# Helix and loop contacts of a minibinder on CheD

The target is the probable chemoreceptor glutamine deamidase CheD from Sulfuricurvum.

Target sequence: MNTKKYIHVGEFYIGIKPTEVCTILGSCVSVCLYDRLERIGGMNHYLIPLWNGKGLQSPKYGNIAIHRLIEGMINIGCRIENLEAKIFGGGNVIDTVSQEAMMVGRKNIVIAQEVLGEYRIPVTARDVGGARGRRIMLESQTGRVLLNYINEER

Starting binder sequence: MTDDDDRELLRRLAGGRSRRSAAALVAFLRRRAGGVPGVEAILEAAEEFLEADEPRPARALLVELLYFLYVGPDGEVFSDDDREELRRIAR

Modelled complex:
């Protein structure tokens, strides 16, 4: 029987014990990390691609969120060379005409690719962009991510 | 009221350009959902965009939050008072 956790924007979770980690994504992005040897998965949920140097650092910023998720995985025994990543989110769920709204989702996707590339962590799956929201669930011991689009589960 | 009417209200809110109306959306959401850490993080991000004089990204985040809280498949339906307040903000 697996523990279930829901995470919100600016939160992350790293599961040593079997955990189903859930979140809902619009323009926000989740990075899921998995170490196949340690069998440890982790997930974040961030909103803004880059911290601009003003105010307090927070995991709502993508560069901060991803670095902290990686550091958290290492602190509990993972190794960077064993990590793989999956990326989800970055959609435009309101179907607005605003270019700025579409740019937030796109920038959130780009920052994930950039930070993971700096760490040389391979991205093994992605489901990003588009016009639908996503509900995802990470199985922390397997690294499997289940995905449902919003409005497909009537 | 139908789901289509509420979606159109959200589109009108997303299309607005006023910094003051975006700030009113922040106050609306903080009053109704501001205790949850994930919601507050979104509101703070919207305020950071407003402080940087970028009301369009701020508004996009706020309207997306309204969608997930009230209009999407898991959302609570707006009260009539909420709709009236949001219509005033959309003007």
């Amino acid at each position: 029987m697996n523990t279930k956790k829901y995470i919100h924007v600016g939160e992350f979770y790293i599961g040593i014990k079997p955990t189903e980690v859930c979140t809902i994504l619009g323009s926000c992005v989740s990075v899921c990390l998995y170490d196949r040897l340690e069998r440890i998965g982790g997930m974040n949920h961030y909103l803004i691609p880059l911290w601009n140097g003003k105010g307090l650092q927070s995991p709502k910023y993508g560069n901060i969120a991803i670095h902290r998720l990686i550091e958290g995985m290492i602190n509990i025994g993972c190794r960077i060379e064993n990590l793989e990543a999956k990326i989800f989110g970055g959609g435009n769920v309101i179907d607005t005409v605003s270019q700025e709204a579409m740019m937030v989702g796109r920038k959130n996707i780009v920052i994930a690719q950039e930070v993971l590339g700096e760490y040389r962590i391979p991205v093994t799956a992605r489901d990003v962009g588009g016009a639908r929201g996503r509900r995802i669930m990470l199985e922390s011991q397997t690294g499997r991510v289940l995905l449902n689009y919003i409005n497909e589960e009537r | 009221m139908t789901d289509d009417d509420d979606r159109e209200l959200l589109r009108r809110l997303a299309g607005g350009r006023s910094r003051r109306s975006a700030a009113a959306l922040v106050a609306f959401l903080r009053r109704r959902a501001g205790g949850v850490p994930g919601v507050e993080a979104i509101l703070e991000a919207a305020e950071e965009f407003l402080e940087a004089d970028e009301p369009r990204p701020a508004r996009a985040l706020l309207v997306e939050l309204l969608y997930f809280l009230y209009v999407g498949p898991d959302g609570e339906v707006f009260s009539d008072d909420d709709r009236e307040e949001l219509r005033r903000i959309a003007r």

Structures and outcomes alike are computed, not measured: each change in binding reflects how favorably a structure prediction model rates that variant's interface with the target.

## Helix 4 facing Ser27 and Ile94

The first mutant carries two substitutions in the binder's helix 4, Val63→Ala and Glu64→Gln. In the starting design, which is the first incumbent, Val63 rests against the target's Ile94. Glu64 hydrogen-bonds to the side chain and backbone of the target's Ser27 and also touches Gly26 and Val93. Predicted affinity decreases, and the incumbent stays. The model settles on no reliable placement, so there are no new contacts to read. One possible reason is size, since alanine offers Ile94 less nonpolar surface than valine.

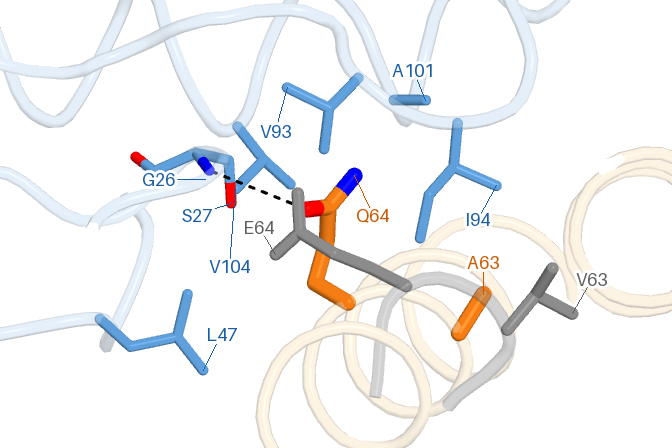
Close-up of Val63→Ala and Glu64→Gln in the binder (old side chains gray, new ones orange), with target residues including Ser27, Val93 and Ile94 in blue. Only one of the repeated predictions is pictured each time, with dashes for its possible hydrogen bonds; the description keeps to bonds found in a majority of the models.

The next mutant changes Tyr67→Trp and Phe68→Leu, further along helix 4. Tyr67 lies on the target's Val93 and Ile94, while Phe68 covers Ile24, Leu25, Gly26 and Val93. This mutant is predicted to bind more tightly, and both substitutions are carried forward. The whole pose shifts. Trp67 now spans Ile24, Leu25, Gly26, Val93, Ile94 and Gly133, and Leu68 keeps only Ile24. Binder Arg11 gains a salt bridge with the target's Asp95, while Glu44 and Glu48 lose theirs with Lys60. The broad aromatic surface of tryptophan plausibly suits this nonpolar patch, though the two changes were not separated.

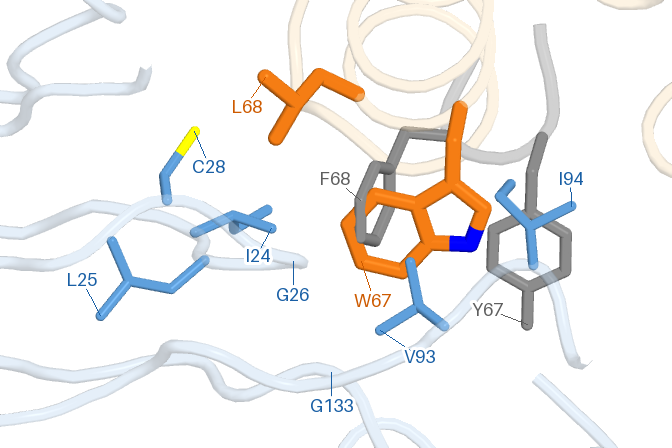
Close-up of Tyr67→Trp and Phe68→Leu, with target residues including Ile24, Leu25, Val93 and Ile94.

Val63→Phe and Leu65→Tyr come next. Val63 sits against the target's Ile94, and Leu65 only grazes Val9. The pair is predicted to bind more weakly than the incumbent, which is kept. Again the model gives no dependable pose. Both new side chains are larger, so crowding is a reasonable guess.

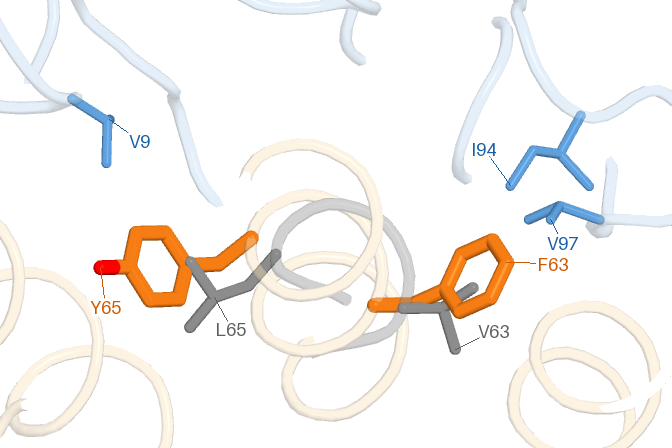
Close-up of Val63→Phe and Leu65→Tyr, with target residues Val9, Ile94 and Val97.

## Residue 67 and the neighboring loops

Three substitutions arrive together: Pro37→Leu, Trp67→Tyr and Pro73→Arg. In the incumbent, Pro37 touches the target's His8, Trp67 covers the patch from Ile24 to Gly133, and Pro73 leans on Tyr6. Binding is predicted to diminish, and none of the three is kept. Leu37 makes only slight contact with the target's Glu11, and Arg73 brushes Tyr6, His8 and Ile24. Tyr67 holds Gly26, Val93 and Ile94 but gives up Ile24, Leu25 and Gly133. Tyrosine's smaller aromatic surface may account for part of the loss.

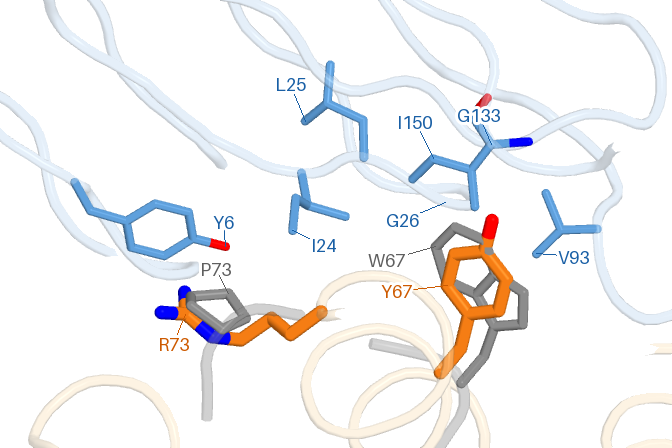
Close-up of Trp67→Tyr and Pro73→Arg, with target residues including Tyr6, Ile24, Val93 and Gly133.

Another mutant combines Leu10→Met in helix 1 with Trp67→Val. Leu10 lightly touches the target's Ile94, which Trp67 also contacts as part of its wide footprint. Predicted affinity decreases sharply, and the incumbent remains. No trustworthy pose emerges. Valine is far smaller than tryptophan and not aromatic, which probably leaves the patch poorly covered.

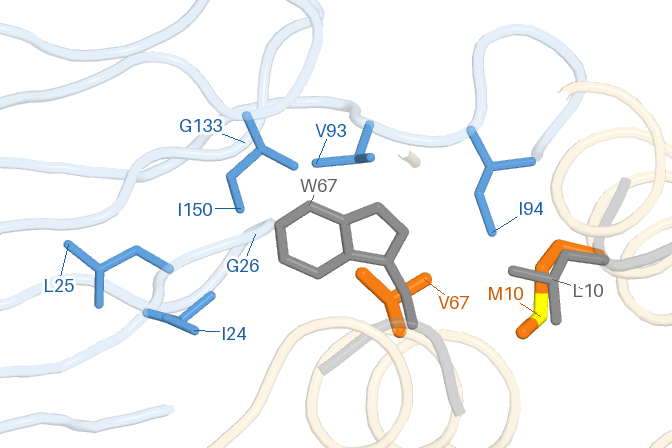
Close-up of Trp67→Val and Leu10→Met, with target residues including Ile24, Leu25, Val93 and Ile94.

## The Asp95 and Tyr6 contacts

Arg11→Asn, Leu65→Phe and Pro73→Val are tried as a set. Arg11 forms a salt bridge with the target's Asp95 and a hydrogen bond to its backbone, Leu65 grazes Val9, and Pro73 rests on Tyr6. This mutant is predicted to bind much more weakly and is set aside. The placement is too uncertain to show new contacts. Neutral asparagine cannot pair its charge with Asp95, a likely contributor.

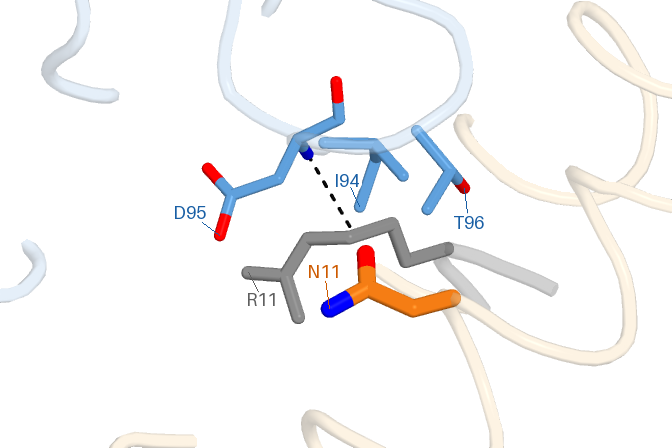
Close-up of Arg11→Asn, with target residues Ile94, Asp95 and Thr96.

The next pair is Arg11→Ser and Asp74→Met. Arg11 holds Asp95 as before, and Asp74 hydrogen-bonds to the target's His8. The substitutions are predicted to diminish binding, so the incumbent stands. Ser11 still hydrogen-bonds to the backbone of Asp95, but the salt bridge is gone, and Met74 only skims His8. The missing charge at position 11 is a plausible cause.

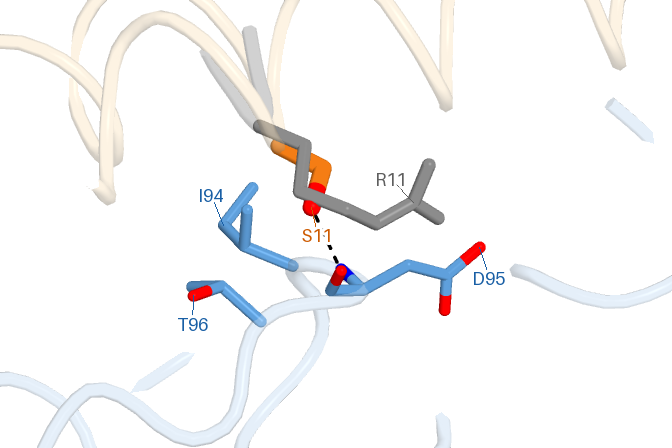
Close-up of Arg11→Ser, with target residues Ile94, Asp95 and Thr96.

Val63→Phe returns, now with Pro73→Gln. Val63 contacts the target's Ile94 and Pro73 contacts Tyr6. Compared with the incumbent, predicted affinity decreases, and neither change is kept. Phe63 still reaches Ile94, but Gln73 finds no steady partner, and Pro37 loses His8. Polar glutamine may be a poor stand-in for proline's nonpolar contact with Tyr6.

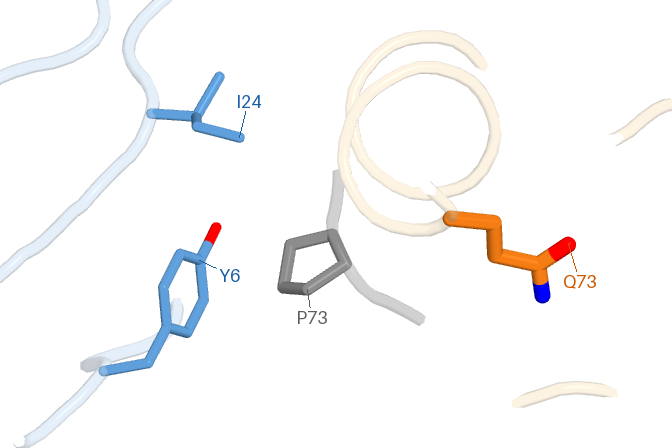
Close-up of Pro73→Gln, with target residues Tyr6 and Ile24.

## Helix 4 from Glu100 to Ile94

Here Pro57→Leu joins Val63→Ala and Glu64→Gln, the pair from the first mutant. Pro57 has no steady target contact in the incumbent, Val63 touches Ile94, and Glu64 hydrogen-bonds to Ser27 while lying against Ser27 and Leu47. The trio is predicted to boost binding by a large margin, and all three are carried forward. Leu57 now rests on the target's Glu100, and Ala63 just grazes Ile94. Gln64 keeps its side-chain bond to Ser27 and its contact with Leu47. Elsewhere, the backbone of Ala14 bonds to Ser98. The earlier pair lacked Leu57, Trp67 and Leu68, so its different result may depend on any of them.

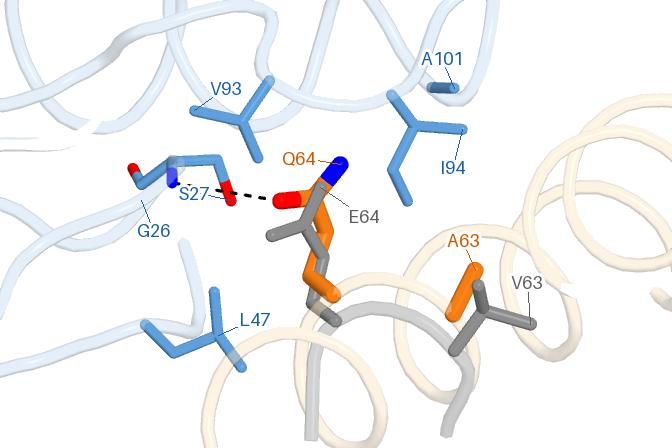
Close-up of Glu64→Gln and Val63→Ala, with target residues including Ser27, Leu47, Val93 and Ile94.

Gly38→Val, in a loop, is combined with Ala63→Gly. Gly38 brushes the target's Val9, and Ala63 barely meets Ile94. Predicted affinity falls steeply, and the incumbent is retained. Val38 gains a fuller contact with Val9 and Gly63 still skims Ile94, yet Ala14 loses its backbone bond to Ser98 and Pro37 loses His8. Added bulk at position 38 may disturb this edge, but the contacts alone do not explain so large a drop.

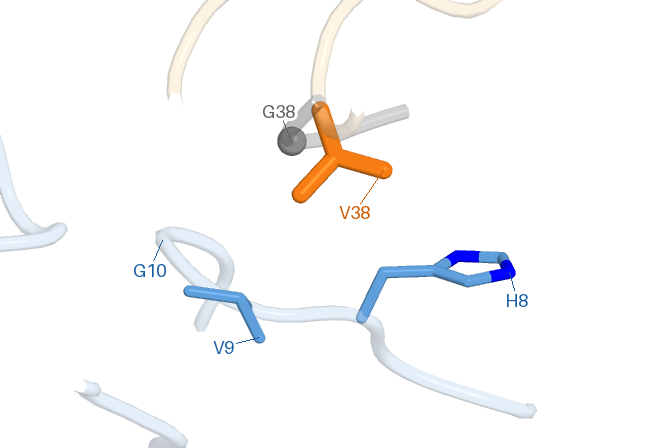
Close-up of Gly38→Val, with target residues His8, Val9 and Gly10.

Tyr70→Phe, in helix 4, and Gly75→Ala, in the loop after it, form the next mutant. Neither original residue has a steady target contact. The mutant is predicted to bind more tightly, and both changes are carried forward. The new side chains do not touch the target either. Instead, binder Arg7 now reaches Glu152, and Gln64 adds Ile94 and a hydrogen bond to the backbone of Ala101. Any benefit must be indirect, and the contacts do not show how it arises.

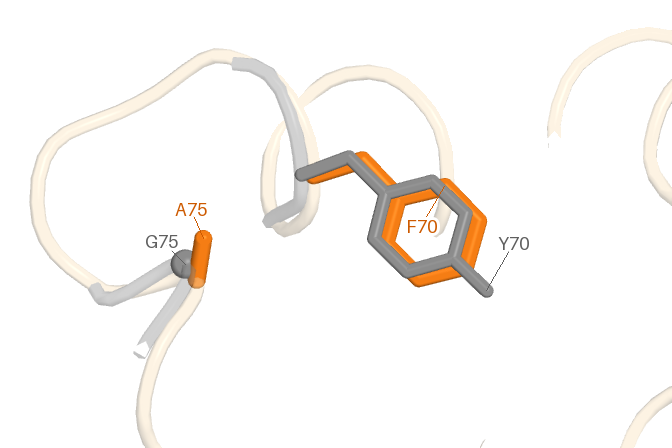
Close-up of Tyr70→Phe and Gly75→Ala, where no target residue is close enough to be drawn.

## Lys60, His45 and Glu152

Arg11→Tyr, Glu48→Asp and Leu68→Thr are introduced together. Arg11 now lies along the target's Asp95 and Thr96. Glu48 forms a salt bridge with Lys60 and a hydrogen bond to Tyr61, and Leu68 covers Val9, Ile24 and His45. Binding is predicted to weaken, leaving the incumbent in place. Tyr11 keeps both of its neighbors, but Asp48 merely grazes Leu56, and Thr68 only brushes Ile24 and Cys28. Aspartate has the same charge as glutamate but is shorter, so it may not reach Lys60.

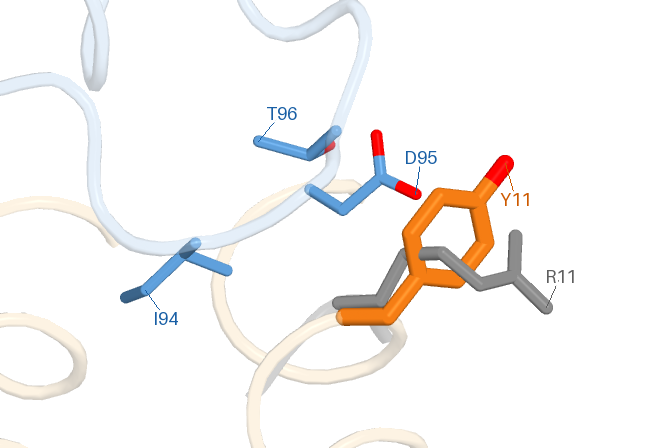
Close-up of Arg11→Tyr, with target residues Ile94, Asp95 and Thr96.

Leu68→His is paired with Asp80→Pro in helix 5. Leu68 has the contacts just described, and Asp80 has none. The result is a predicted decrease in affinity, and the incumbent holds. His68 hydrogen-bonds to the target's His45 and to the backbone of Ile24, and it touches Val9 and Cys28. Pro80 remains clear of the target, while Arg7 loses contact with Glu152. The new polar bonds perhaps do not repay the loss of leucine's nonpolar surface.

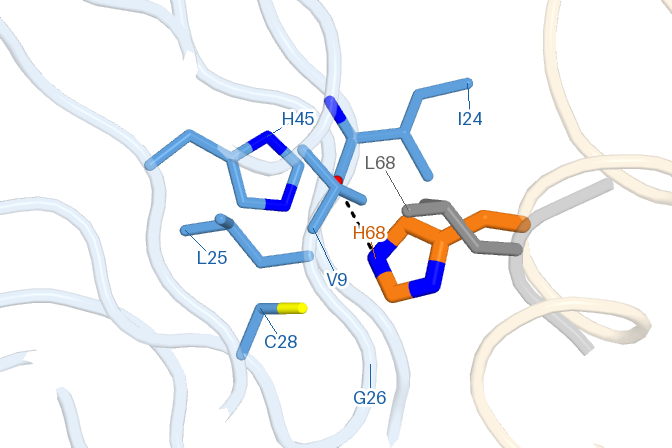
Close-up of Leu68→His, with target residues including Val9, Ile24, Cys28 and His45.

Arg7→Ser in helix 1 comes with Ile42→Met in helix 3. Arg7 forms a salt bridge with the target's Glu152, and Ile42 packs among Val9, Leu47 and Ile48. This mutant is predicted to bind more weakly, and neither change is kept. Ser7 touches nothing steadily, Met42 loses Ile48, and Gln64 gives up Ile94, Val104 and the backbone of Ala101. Serine is short and uncharged, so it cannot replace the pairing with Glu152.

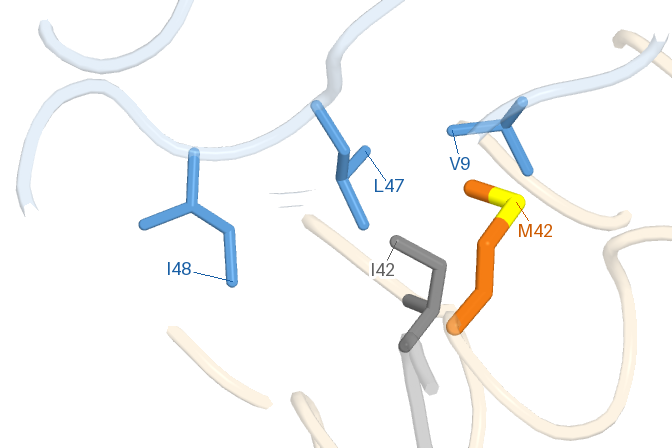
Close-up of Ile42→Met, with target residues Val9, Leu47 and Ile48.

## Helix 4 and the Val9 loop

Ala60→Arg and Val71→Ala sit toward opposite ends of helix 4. Ala60 nestles against the target's Glu100 and Ala101, and Val71 against Ile150. Predicted affinity decreases relative to the incumbent, which is kept. Arg60 forms a salt bridge with Glu100 but loses Ala101. Ala71 only skims Ile24, and Arg7 loses Glu152. The smaller side chain at 71 may cost more nonpolar contact than the new charge pair returns.

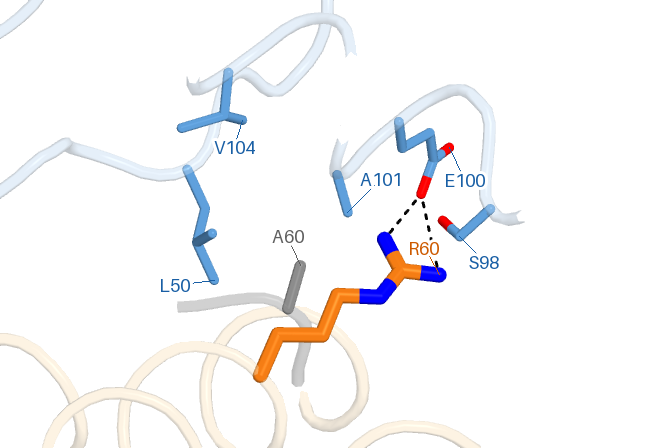
Close-up of Ala60→Arg, with target residues including Ser98, Glu100, Ala101 and Val104.

Leu57→Met and Trp67→Leu follow. Leu57 contacts the target's Trp51 and Glu100, and Trp67 covers Ile24, Leu25, Gly26, Val93 and Gly133. The pair is predicted to diminish binding severely, and the incumbent stays. Met57 keeps only Glu100, and Leu67 keeps only Val93. Leucine is nonpolar but lacks tryptophan's breadth, the likeliest reason the patch is left exposed.

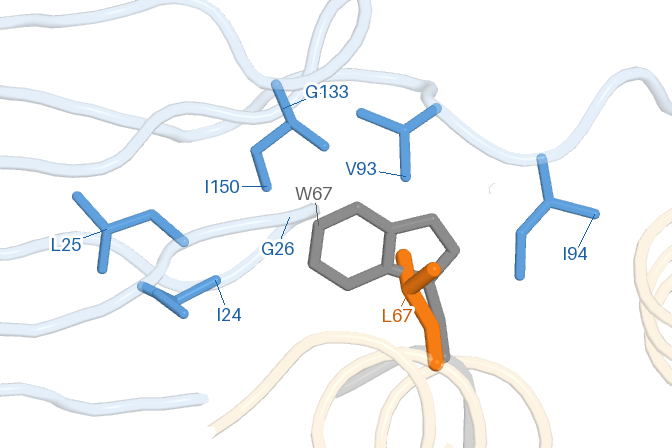
Close-up of Trp67→Leu, with target residues including Ile24, Leu25, Val93 and Gly133.

Gly38→Asp is tested with Phe49→Gln in helix 3. Gly38 grazes the target's Val9, and Phe49 grazes its Pro49. Binding is predicted to be much weaker, and neither substitution is adopted. Asp38 gains His8 and a hydrogen bond to the backbone of Val9, while Gln49 only brushes Asn52. Ile42 and Ala45 both lose Ile48, and Leu57 loses Trp51. Replacing an aromatic side chain with a polar one may loosen this side, though the pair leaves the cause open.

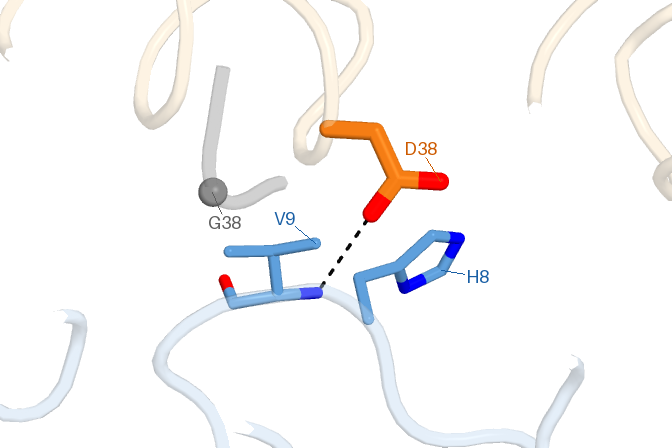
Close-up of Gly38→Asp, with target residues His8 and Val9.

## The assembled interface

The best design overall is the mutant that added Tyr70→Phe and Gly75→Ala. It also carries Pro57→Leu, Val63→Ala, Glu64→Gln, Tyr67→Trp and Phe68→Leu, and it is predicted to bind far more tightly than the starting design.

Final binder sequence: MTDDDDRELLRRLAGGRSRRSAAALVAFLRRRAGGVPGVEAILEAAEEFLEADEPRLARALLAQLLWLLFVGPDAEVFSDDDREELRRIAR

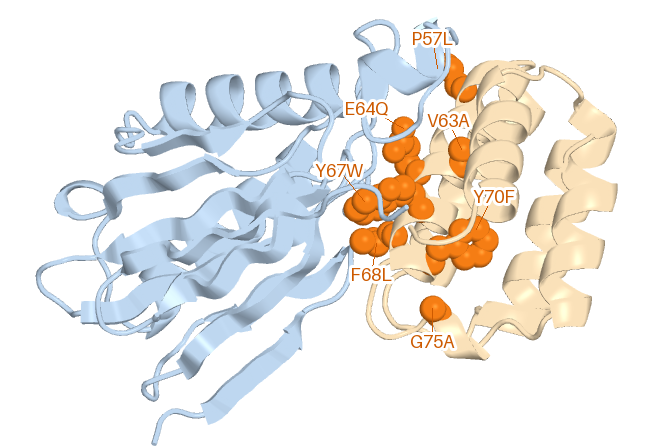
The whole final complex, with the target pale blue, the binder pale orange, and the side chains that differ from the start shown as orange spheres.

## What this target wants from a binder

The predictions favor a broad aromatic side chain at the center of helix 4. Trp67 covers the target's Ile24, Leu25, Gly26, Val93 and Gly133, and every mutant with tyrosine, valine or leucine there is predicted to be weaker. Beside it, leucine at 68 is favored over threonine or histidine, and valine at 71 suits Ile150.

Elsewhere on helix 4, the best design has leucine at 57, near Trp51 and Glu100, and small alanines at 60 and 63. Gln64 bonds to Ser27 and the backbone of Ala101. Support for Ala63 and Gln64 depends on context, since the same pair fares worse in the starting design.

At the rim, charge appears useful: Arg7 toward Glu152, Arg11 near Asp95, and Glu48 toward Lys60. Shorter or neutral replacements all occur in weaker predicted mutants. Ile42 fits the nonpolar group of Val9, Leu47 and Ile48. In the loops, the predictions favor proline at 37 and 73, glycine at 38 and aspartate at 74.

The changes to avoid are shrinking residue 67, adding a side chain at 38, and enlarging 63 or 65. New polar contacts at 38, 60 or 68 do not rescue their mutants. Because every mutant combines substitutions, these remain leads for single-change tests, and the gain linked to positions 70 and 75 is still unexplained.